# A nanobody against a periplasmic mercuric transport protein

The target is the periplasmic component of a mercuric transport protein from Candidatus Thioglobus sp. Its site, made largely of loops, mixes proline and tyrosine rings with polar and charged groups. A binder has to cover the rings without stranding those groups away from water.

Target: MLCMMLLVGGSAVALEKLKMVSLAVPTMNCAMCPITVSKSLMNIPGVQIVDAQLEEGIVQVSFNDQVTGIDAMTYATKMAGYPSYLIKE

Starting nanobody: QVQLQESGGGLVQAGGSLRLSCAGSGRTSSILAVAWFRQAPGKEREFVSSISLGGGGTVYRDSVKGRFTIARDNAANAVYLQMNSLKPEDTAVYYCAAAVTDDLEDYWGQGTQVTVSS

Modelled complex:
């Protein structure tokens, strides 16, 4: 019980507030490209999880929308050489 | 700088087809990617499809996969959006946008109207 409450007081509560978006990254067309794109996004405070899907040309990002937003993400990937676009579904 | 001009919009019946073109001029060799967006009245602008000009990688929003095809015409310095099996929900102003090297801003065309009637 106490160990679970400590986890809830920290990381678990933060994870409950995450949003997930998909970004189109058409220039992500090489084996190393997902690594570069992922690093550019992981450097953003508030981004928790990045899943770059080379075959689909998309990256899925889980983030705290109280800390960061889409504009920071698309800026970061573009500065890394990988312009990206929010896919609203 | 880069200038973009869309063309190919118009009125079409549901189930029909249109081909949009995004023609570029200026510093077109600096373009990394071209994307199509659309905006219906009273709605936010939304992503439709994108293409890498280096490797030809393409991405589509789910609702247009299998119906729309984005492609590059290397000879014409243009990008096309082939739109098949059109639905009234596809009615919008369509814009092309270019992401260019060393520029934080995207370049946008003026838009072309697509109207799909029942």
């Amino acid at each position: 019980m106490l160990c679970m409450m400590l986890l809830v007081g920290g990381s678990a509560v933060a994870l409950e507030k995450l949003k997930m978006v998909s970004l189109a990254v058409p220039t992500m067309n090489c084996a190393m490209c997902p690594i570069t794109v992922s690093k550019s996004l992981m450097n953003i405070p508030g981004v928790q999880i990045v899943d770059a899907q080379l075959e689909e040309g998309i990256v899925q990002v889980s983030f705290n929308d109280q800390v960061t937003g889409i504009d920071a993400m698309t800026y970061a990937t573009k500065m890394a050489g990988y312009p990206s676009y929010l896919i609203k579904e | 700088q880069v200038q973009l001009q869309e063309s190919g919009g118009g009125l079409v019946q549901a189930g029909g087809s249109l081909r949009l073109s995004c023609a570029g001029s200026g510093r077109t060799s600096s373009i990394l990617a071209v994307a199509w967006f659309r905006q219906a009245p009273g709605k936010e602008r939304e992503f439709v499809s994108s293409i890498s000009l280096g490797g030809g990688g393409t991405v589509y929003r789910d609702s247009v996969k299998g119906r729309f095809t984005i492609a590059r015409d290397n000879a014409a310095n243009a990008v096309y959006l082939q739109m098949n099996s059109l639905k009234p929900e596809d009615t919008a102003v369509y814009y092309c946008a270019a992401a260019v090297t060393d520029d934080l801003e995207d370049y946008w065309g003026q838009g072309t109207q697509v109207t799909v009637s029942s």

All structures and binding effects here are computed, and none has been checked by experiment. Numbering is sequential along each chain, not an antibody scheme. Every swap is in the nanobody, and each step is made on, and compared with, the best design so far.

## Step 1: S52I and L104T

Ser52 in CDR2 rests against the target's Pro26 and Thr27. Leu104 in CDR3 contacts the target's Tyr75 and Met79, and its backbone hydrogen-bonds to Lys78. The pair is predicted to diminish binding sharply, and no reliable complex emerges. Isoleucine may crowd the target loop, or threonine may cover the helix poorly.

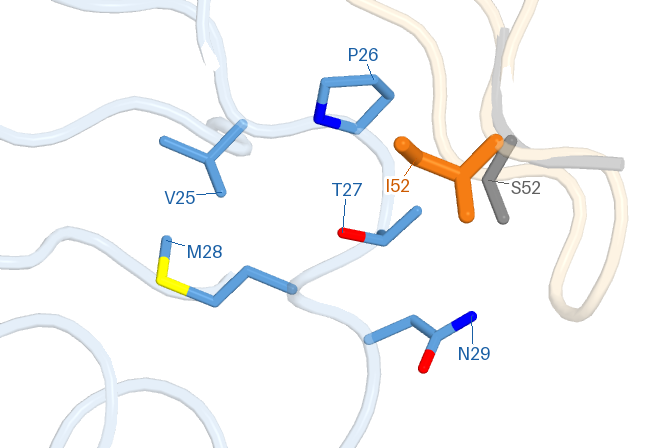
S52I on the earlier pose near target Pro26 and Thr27, with the old side chain gray, the new one orange and target residues blue. Only one of the repeated predictions is pictured each time, with dashes for its possible hydrogen bonds; only those that persist from model to model count as bonds in the text.

## Step 2: D103H, L104M and E105H

In CDR3, Asp103 and Leu104 offer backbone hydrogen bonds to the target's Lys78, which Glu105 only grazes. The variant is a far poorer predicted binder, with no dependable placement. Removing two acids near a lysine plausibly weakens electrostatic attraction.

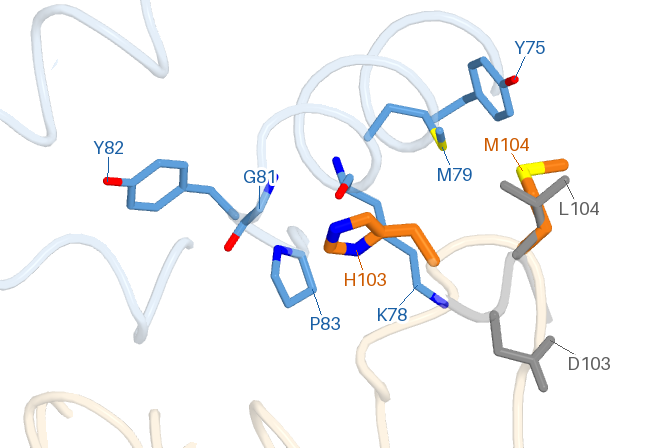
L104M and D103H on the earlier pose, beside target Tyr75, Lys78 and Met79.

## Step 3: S50Y and A99E

Ser50 in CDR2 lies against the target's Pro26 and Tyr85, and Ala99 in CDR3 against Pro83. This design is predicted to bind much worse, and its pose is uncertain. Both small residues meet rings, probably leaving little room for tyrosine or water for glutamate.

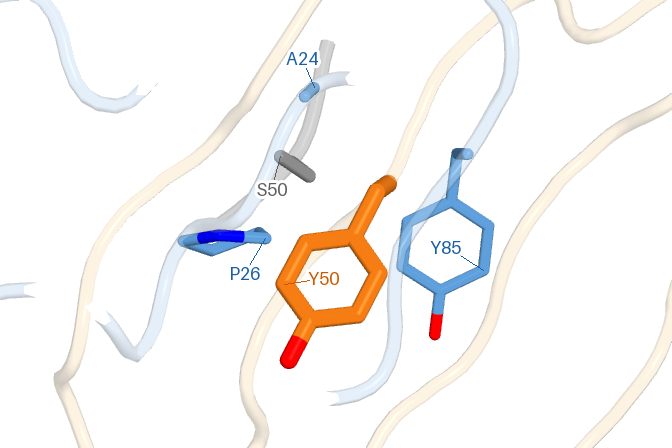
S50Y with target Ala24, Pro26 and Tyr85.

## Step 4: A33F and I51E

Ala33 in CDR1 skims the target's Pro26, Thr27, Pro83 and Tyr85, while Ile51 in CDR2 brushes Pro26. The swaps are expected to reduce affinity greatly and leave no trustworthy pose. Phenylalanine may not fit, and since position 51 usually faces a nanobody's core, a charge there could disturb the fold.

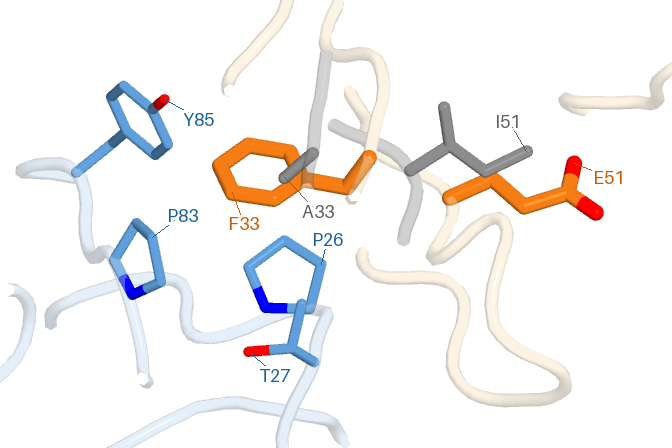
A33F and I51E near target Pro26, Thr27, Pro83 and Tyr85.

## Step 5: L32V and D106M

Leu32 in CDR1 leans on the target's Pro83, and Asp106 in CDR3 forms a salt bridge with its Lys78. By the score the result is far inferior, with no convincing complex. Methionine cannot form that bridge, and the shorter valine may miss the proline.

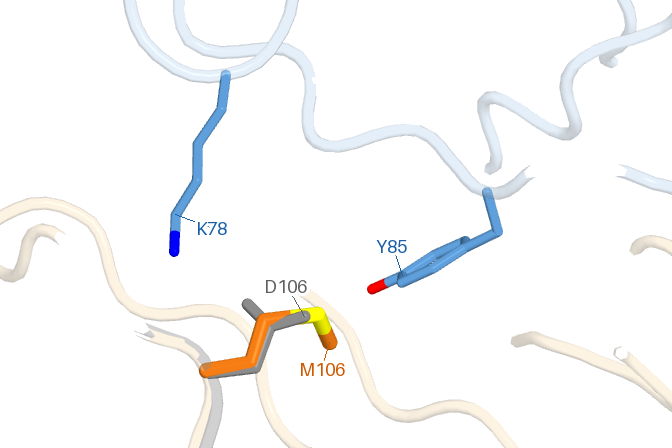
D106M on the earlier pose, with target Lys78 and Tyr85.

## Step 6: S52D and D106H

Ser52 contacts the target's Pro26 and Thr27, and Asp106 pairs with its Lys78. Predicted binding drops steeply, and the nanobody finds no clear position. The likely costs are a new charge against an uncharged loop and, again, the loss of the acid facing the lysine.

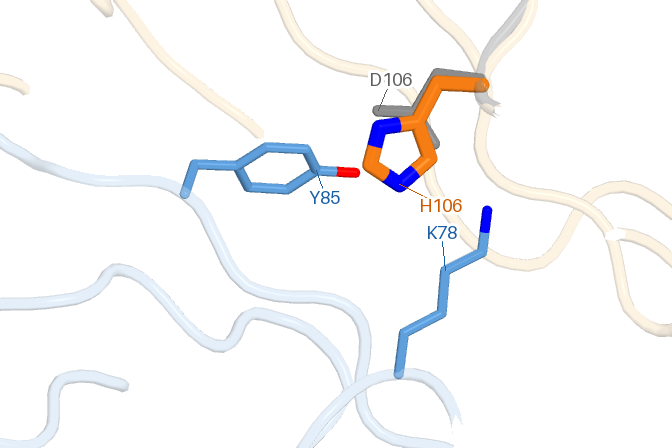
D106H on the earlier pose, with target Lys78 and Tyr85.

## Step 7: I51W and A99D

Ile51 has only marginal contact with the target's Pro26, whereas Ala99 sits on Pro83. Together the swaps make a much poorer predicted binder, lacking a credible pose. Tryptophan could strain the nanobody's core, and aspartate would be costly to bury against proline.

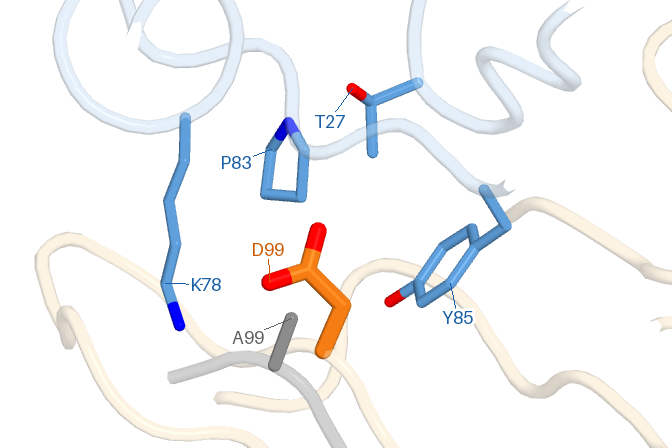
A99D among target Thr27, Lys78, Pro83 and Tyr85.

## Step 8: A33V and G55T

Ala33 lightly touches the target's Pro26, Thr27, Pro83 and Tyr85, and Gly55 in CDR2 grazes Asn29. Predicted binding is essentially unchanged, so the starting design stays.

Val33 now presses on Pro26, Pro83 and Tyr85, and Thr55 on Asn29, but the nanobody's Ser50 loses Tyr85. The gains and the loss may cancel.

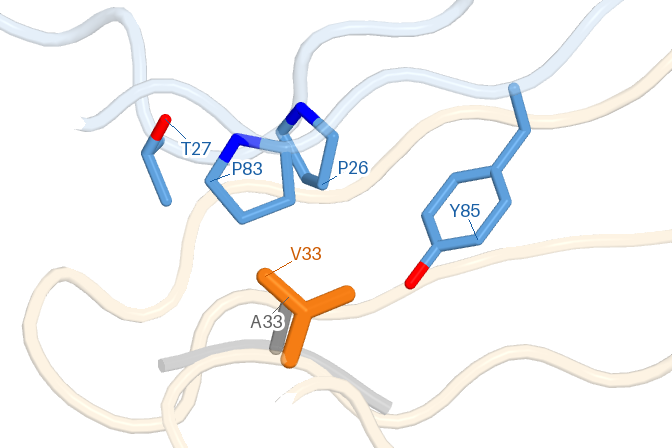
A33V with target Pro26, Thr27, Pro83 and Tyr85.

## Step 9: G54S and G55S

In CDR2, Gly54 has no lasting target contact, and Gly55 just reaches the target's Asn29. The two serines are predicted to boost binding, giving a new best design so far.

Ser55 rests against Asn29 and hydrogen-bonds to it, while Ser54 brushes it. A small hydroxyl suits an amide partner, and replacing glycines may also steady the loop. Neither swap is tested alone.

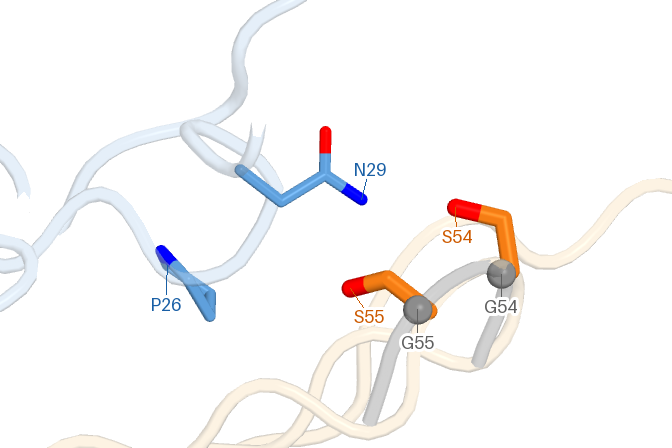
G55S and G54S near target Pro26 and Asn29.

## Step 10: V34F, I51W and S54L

Val34 in CDR1, Ile51 and Ser54 make glancing contact with the target's Tyr85, Pro26 and Asn29, respectively. The variant is predicted to bind far worse, with no settled pose. Such faint contacts explain little, but two aromatics at normally inward-facing positions may overfill the core.

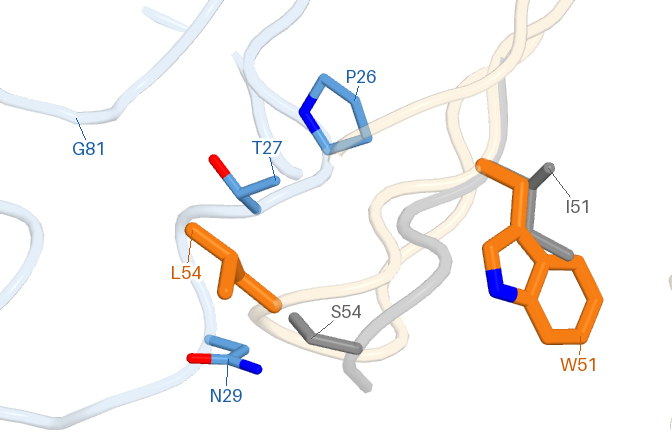
S54L and I51W on the earlier pose, near target Pro26, Thr27 and Asn29.

## Step 11: A33E and T58A

Ala33 skims the target's Pro26, Thr27 and Tyr85, and Thr58 in CDR2 grazes its Glu56. A large fall in affinity is expected, and no reliable complex forms. Glutamate is the likelier cause, since it would put a charge among rings where valine was accommodated.

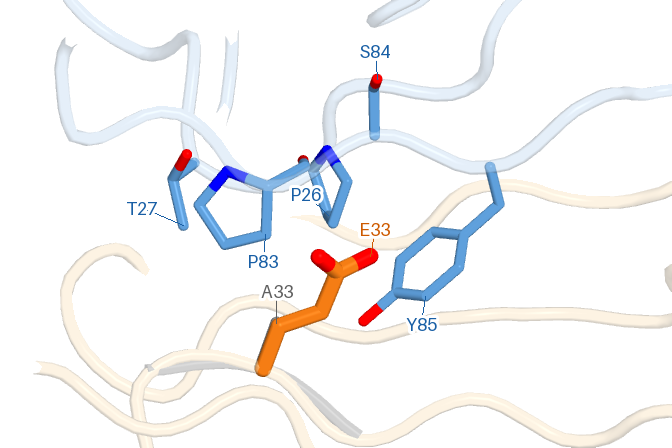
A33E on the earlier pose, with target Pro26, Thr27, Pro83 and Tyr85.

## Step 12: S50Y, S52V and G57A

Ser50 meets the target's Pro26 and Tyr85, Ser52 meets Pro26 and Thr27, and the nanobody's Gly57 brushes Pro26. The combination is greatly inferior by the score, and its placement is unresolved. All three swaps enlarge CDR2 around the same proline, which suggests crowding.

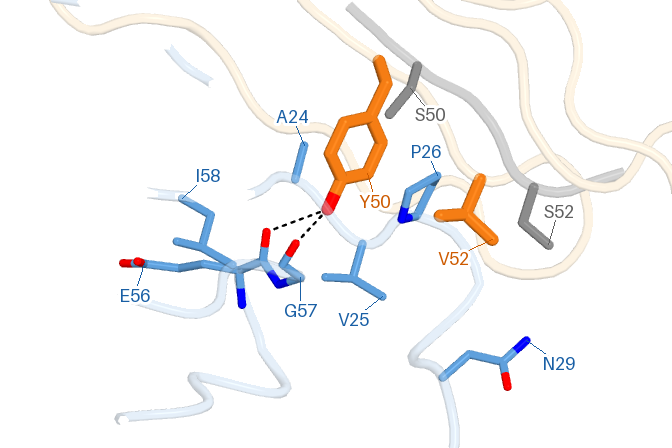
S50Y and S52V near target Ala24, Val25, Pro26 and Asn29.

## Step 13: T101E and L104P

Thr101 in CDR3 has no persistent target contact. Leu104 touches the target's Tyr75 and Met79 and bonds to Lys78 through its backbone. This pair is expected to enhance affinity, and both swaps are carried forward.

Pro104 gives up Met79 but keeps Tyr75 and the Lys78 bond, and the backbone of the nanobody's Glu105 now bonds to Lys78 too. Proline may hold the loop in a shape that presents its carbonyls to the lysine. Glu101 makes no stable contact, though its charge could help from a distance.

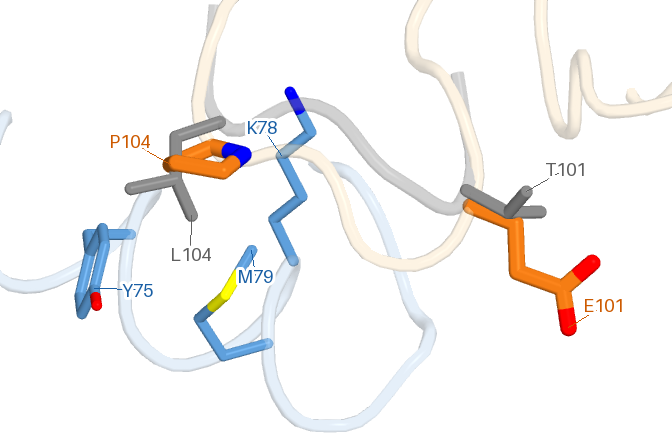
L104P and T101E with target Tyr75, Lys78 and Met79.

## Step 14: S50R and S55I

Ser50 sits against the target's Pro26 and Tyr85, and Ser55 hydrogen-bonds to its Asn29. The swaps are predicted to diminish binding severely, leaving no believable pose. Arginine probably brings too much length and charge to the rings, and isoleucine has no hydroxyl for the amide.

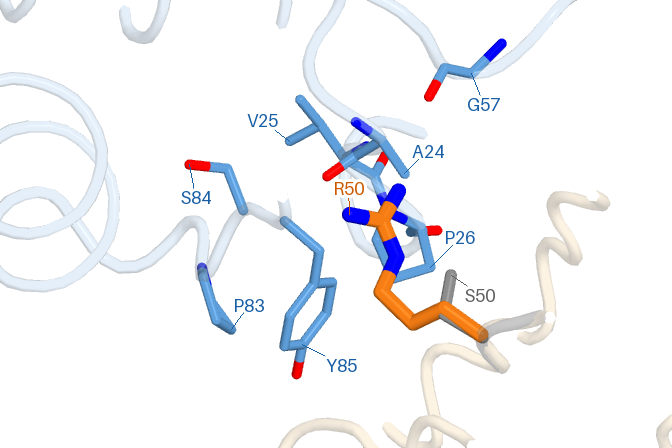
S50R on the earlier pose, among target Ala24, Pro26, Pro83 and Tyr85.

## Step 15: S50T, D102G and E105D

Ser50 contacts the target's Pro26 and Tyr85. In CDR3, Asp102 has no regular target partner, and Glu105 bonds to Lys78 through its backbone. The variant is a better predicted binder and becomes the best design so far.

Thr50 and Asp105 preserve their predecessors' contacts, and Gly102 stays clear of the target. The nanobody's Val59 trades the target's Pro26 for Ile58, and Ser55 loses its hydrogen bond to Asn29. These contacts do not readily explain the gain. Threonine's extra methyl may fit the rings more snugly, or glycine may ease the CDR3 turn.

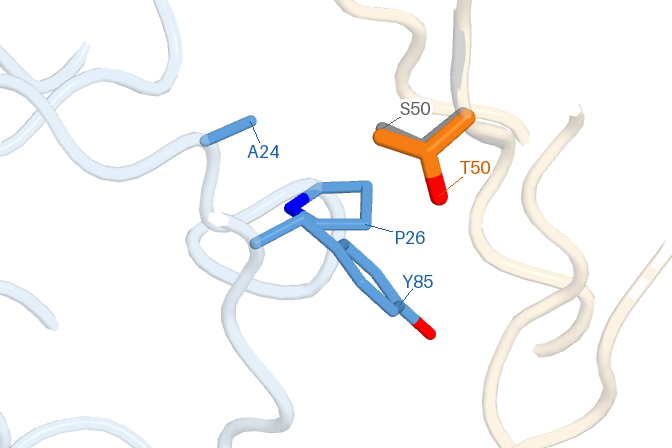
S50T with target Ala24, Pro26 and Tyr85.

## Step 16: L32S and P104E

Leu32 lies on the target's Pro83, and the Pro104 backbone bonds to its Lys78. The design is predicted to bind much worse.

The nanobody shifts, leaving Ser32 grazing the target's Met32 and Glu104 without a lasting partner. Losing both a nonpolar contact and proline's rigidity may loosen the original arrangement.

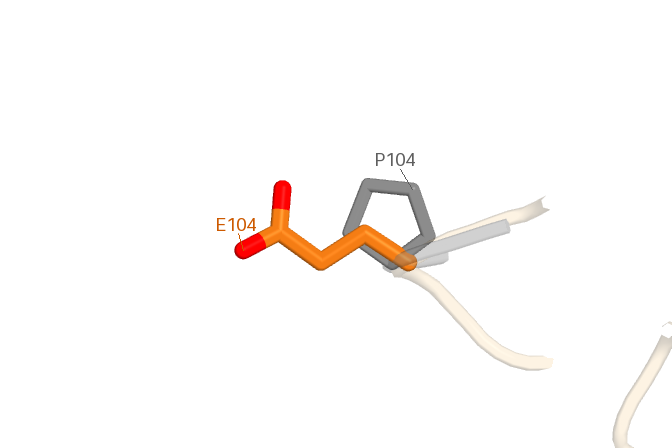
P104E with the old binder laid onto the new pose, where no target residue is close enough to draw.

## Step 17: T50W and D106W

Thr50 rests on the target's Pro26 and Tyr85, while Asp106 forms the salt bridge to its Lys78. The two tryptophans are expected to reduce affinity drastically, and no dependable complex results. One probably overfills the space by the rings, and the other removes the lysine's counter-charge.

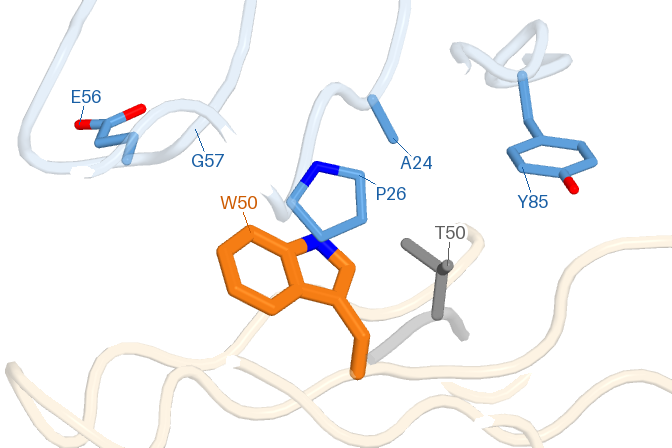
T50W near target Ala24, Pro26, Glu56 and Tyr85.

## The final design

The best design overall comes from step 15 and carries S50T, G54S, G55S, T101E, D102G, L104P and E105D. It is predicted to bind far better than the starting nanobody, and its interface is modeled with confidence.

Final nanobody: QVQLQESGGGLVQAGGSLRLSCAGSGRTSSILAVAWFRQAPGKEREFVSTISLSSGGTVYRDSVKGRFTIARDNAANAVYLQMNSLKPEDTAVYYCAAAVEGDPDDYWGQGTQVTVSS

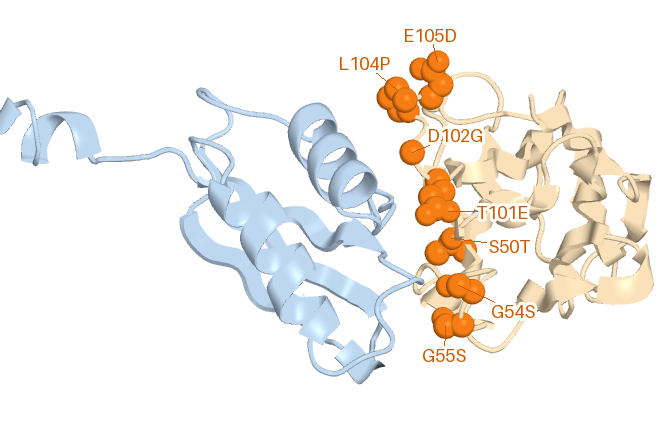
The final complex, with the target pale blue, the nanobody pale orange and side chains that differ from the start as orange spheres.

## What this target wants

The predictions favor compact, uncharged side chains against the target's Pro26, Thr27, Pro83 and Tyr85: alanine or valine at nanobody position 33, threonine or serine at 50, serine at 52 and alanine at 99. Leu32 covers Pro83, and serines at 54 and 55 suit the edge near Asn29, even without a lasting hydrogen bond.

For the target's Lys78, they favor an acidic CDR3 with backbone hydrogen bonds from positions 103 to 105, proline at 104 and a salt bridge from Asp106.

Other nanobody contacts are never varied. Ala35, Phe37 and Phe47 surround the target's Tyr85, Val59 meets its Ala24, Gly57 and Ile58, and Glu44, Arg61 and Asp62 engage its Lys88 and Glu89.

The predictions disfavor large or charged residues at 33, 50, 51 and 52, acids at 99, and loss of Asp106. Because every step combines swaps, these are patterns across variants, and no single swap's effect is established.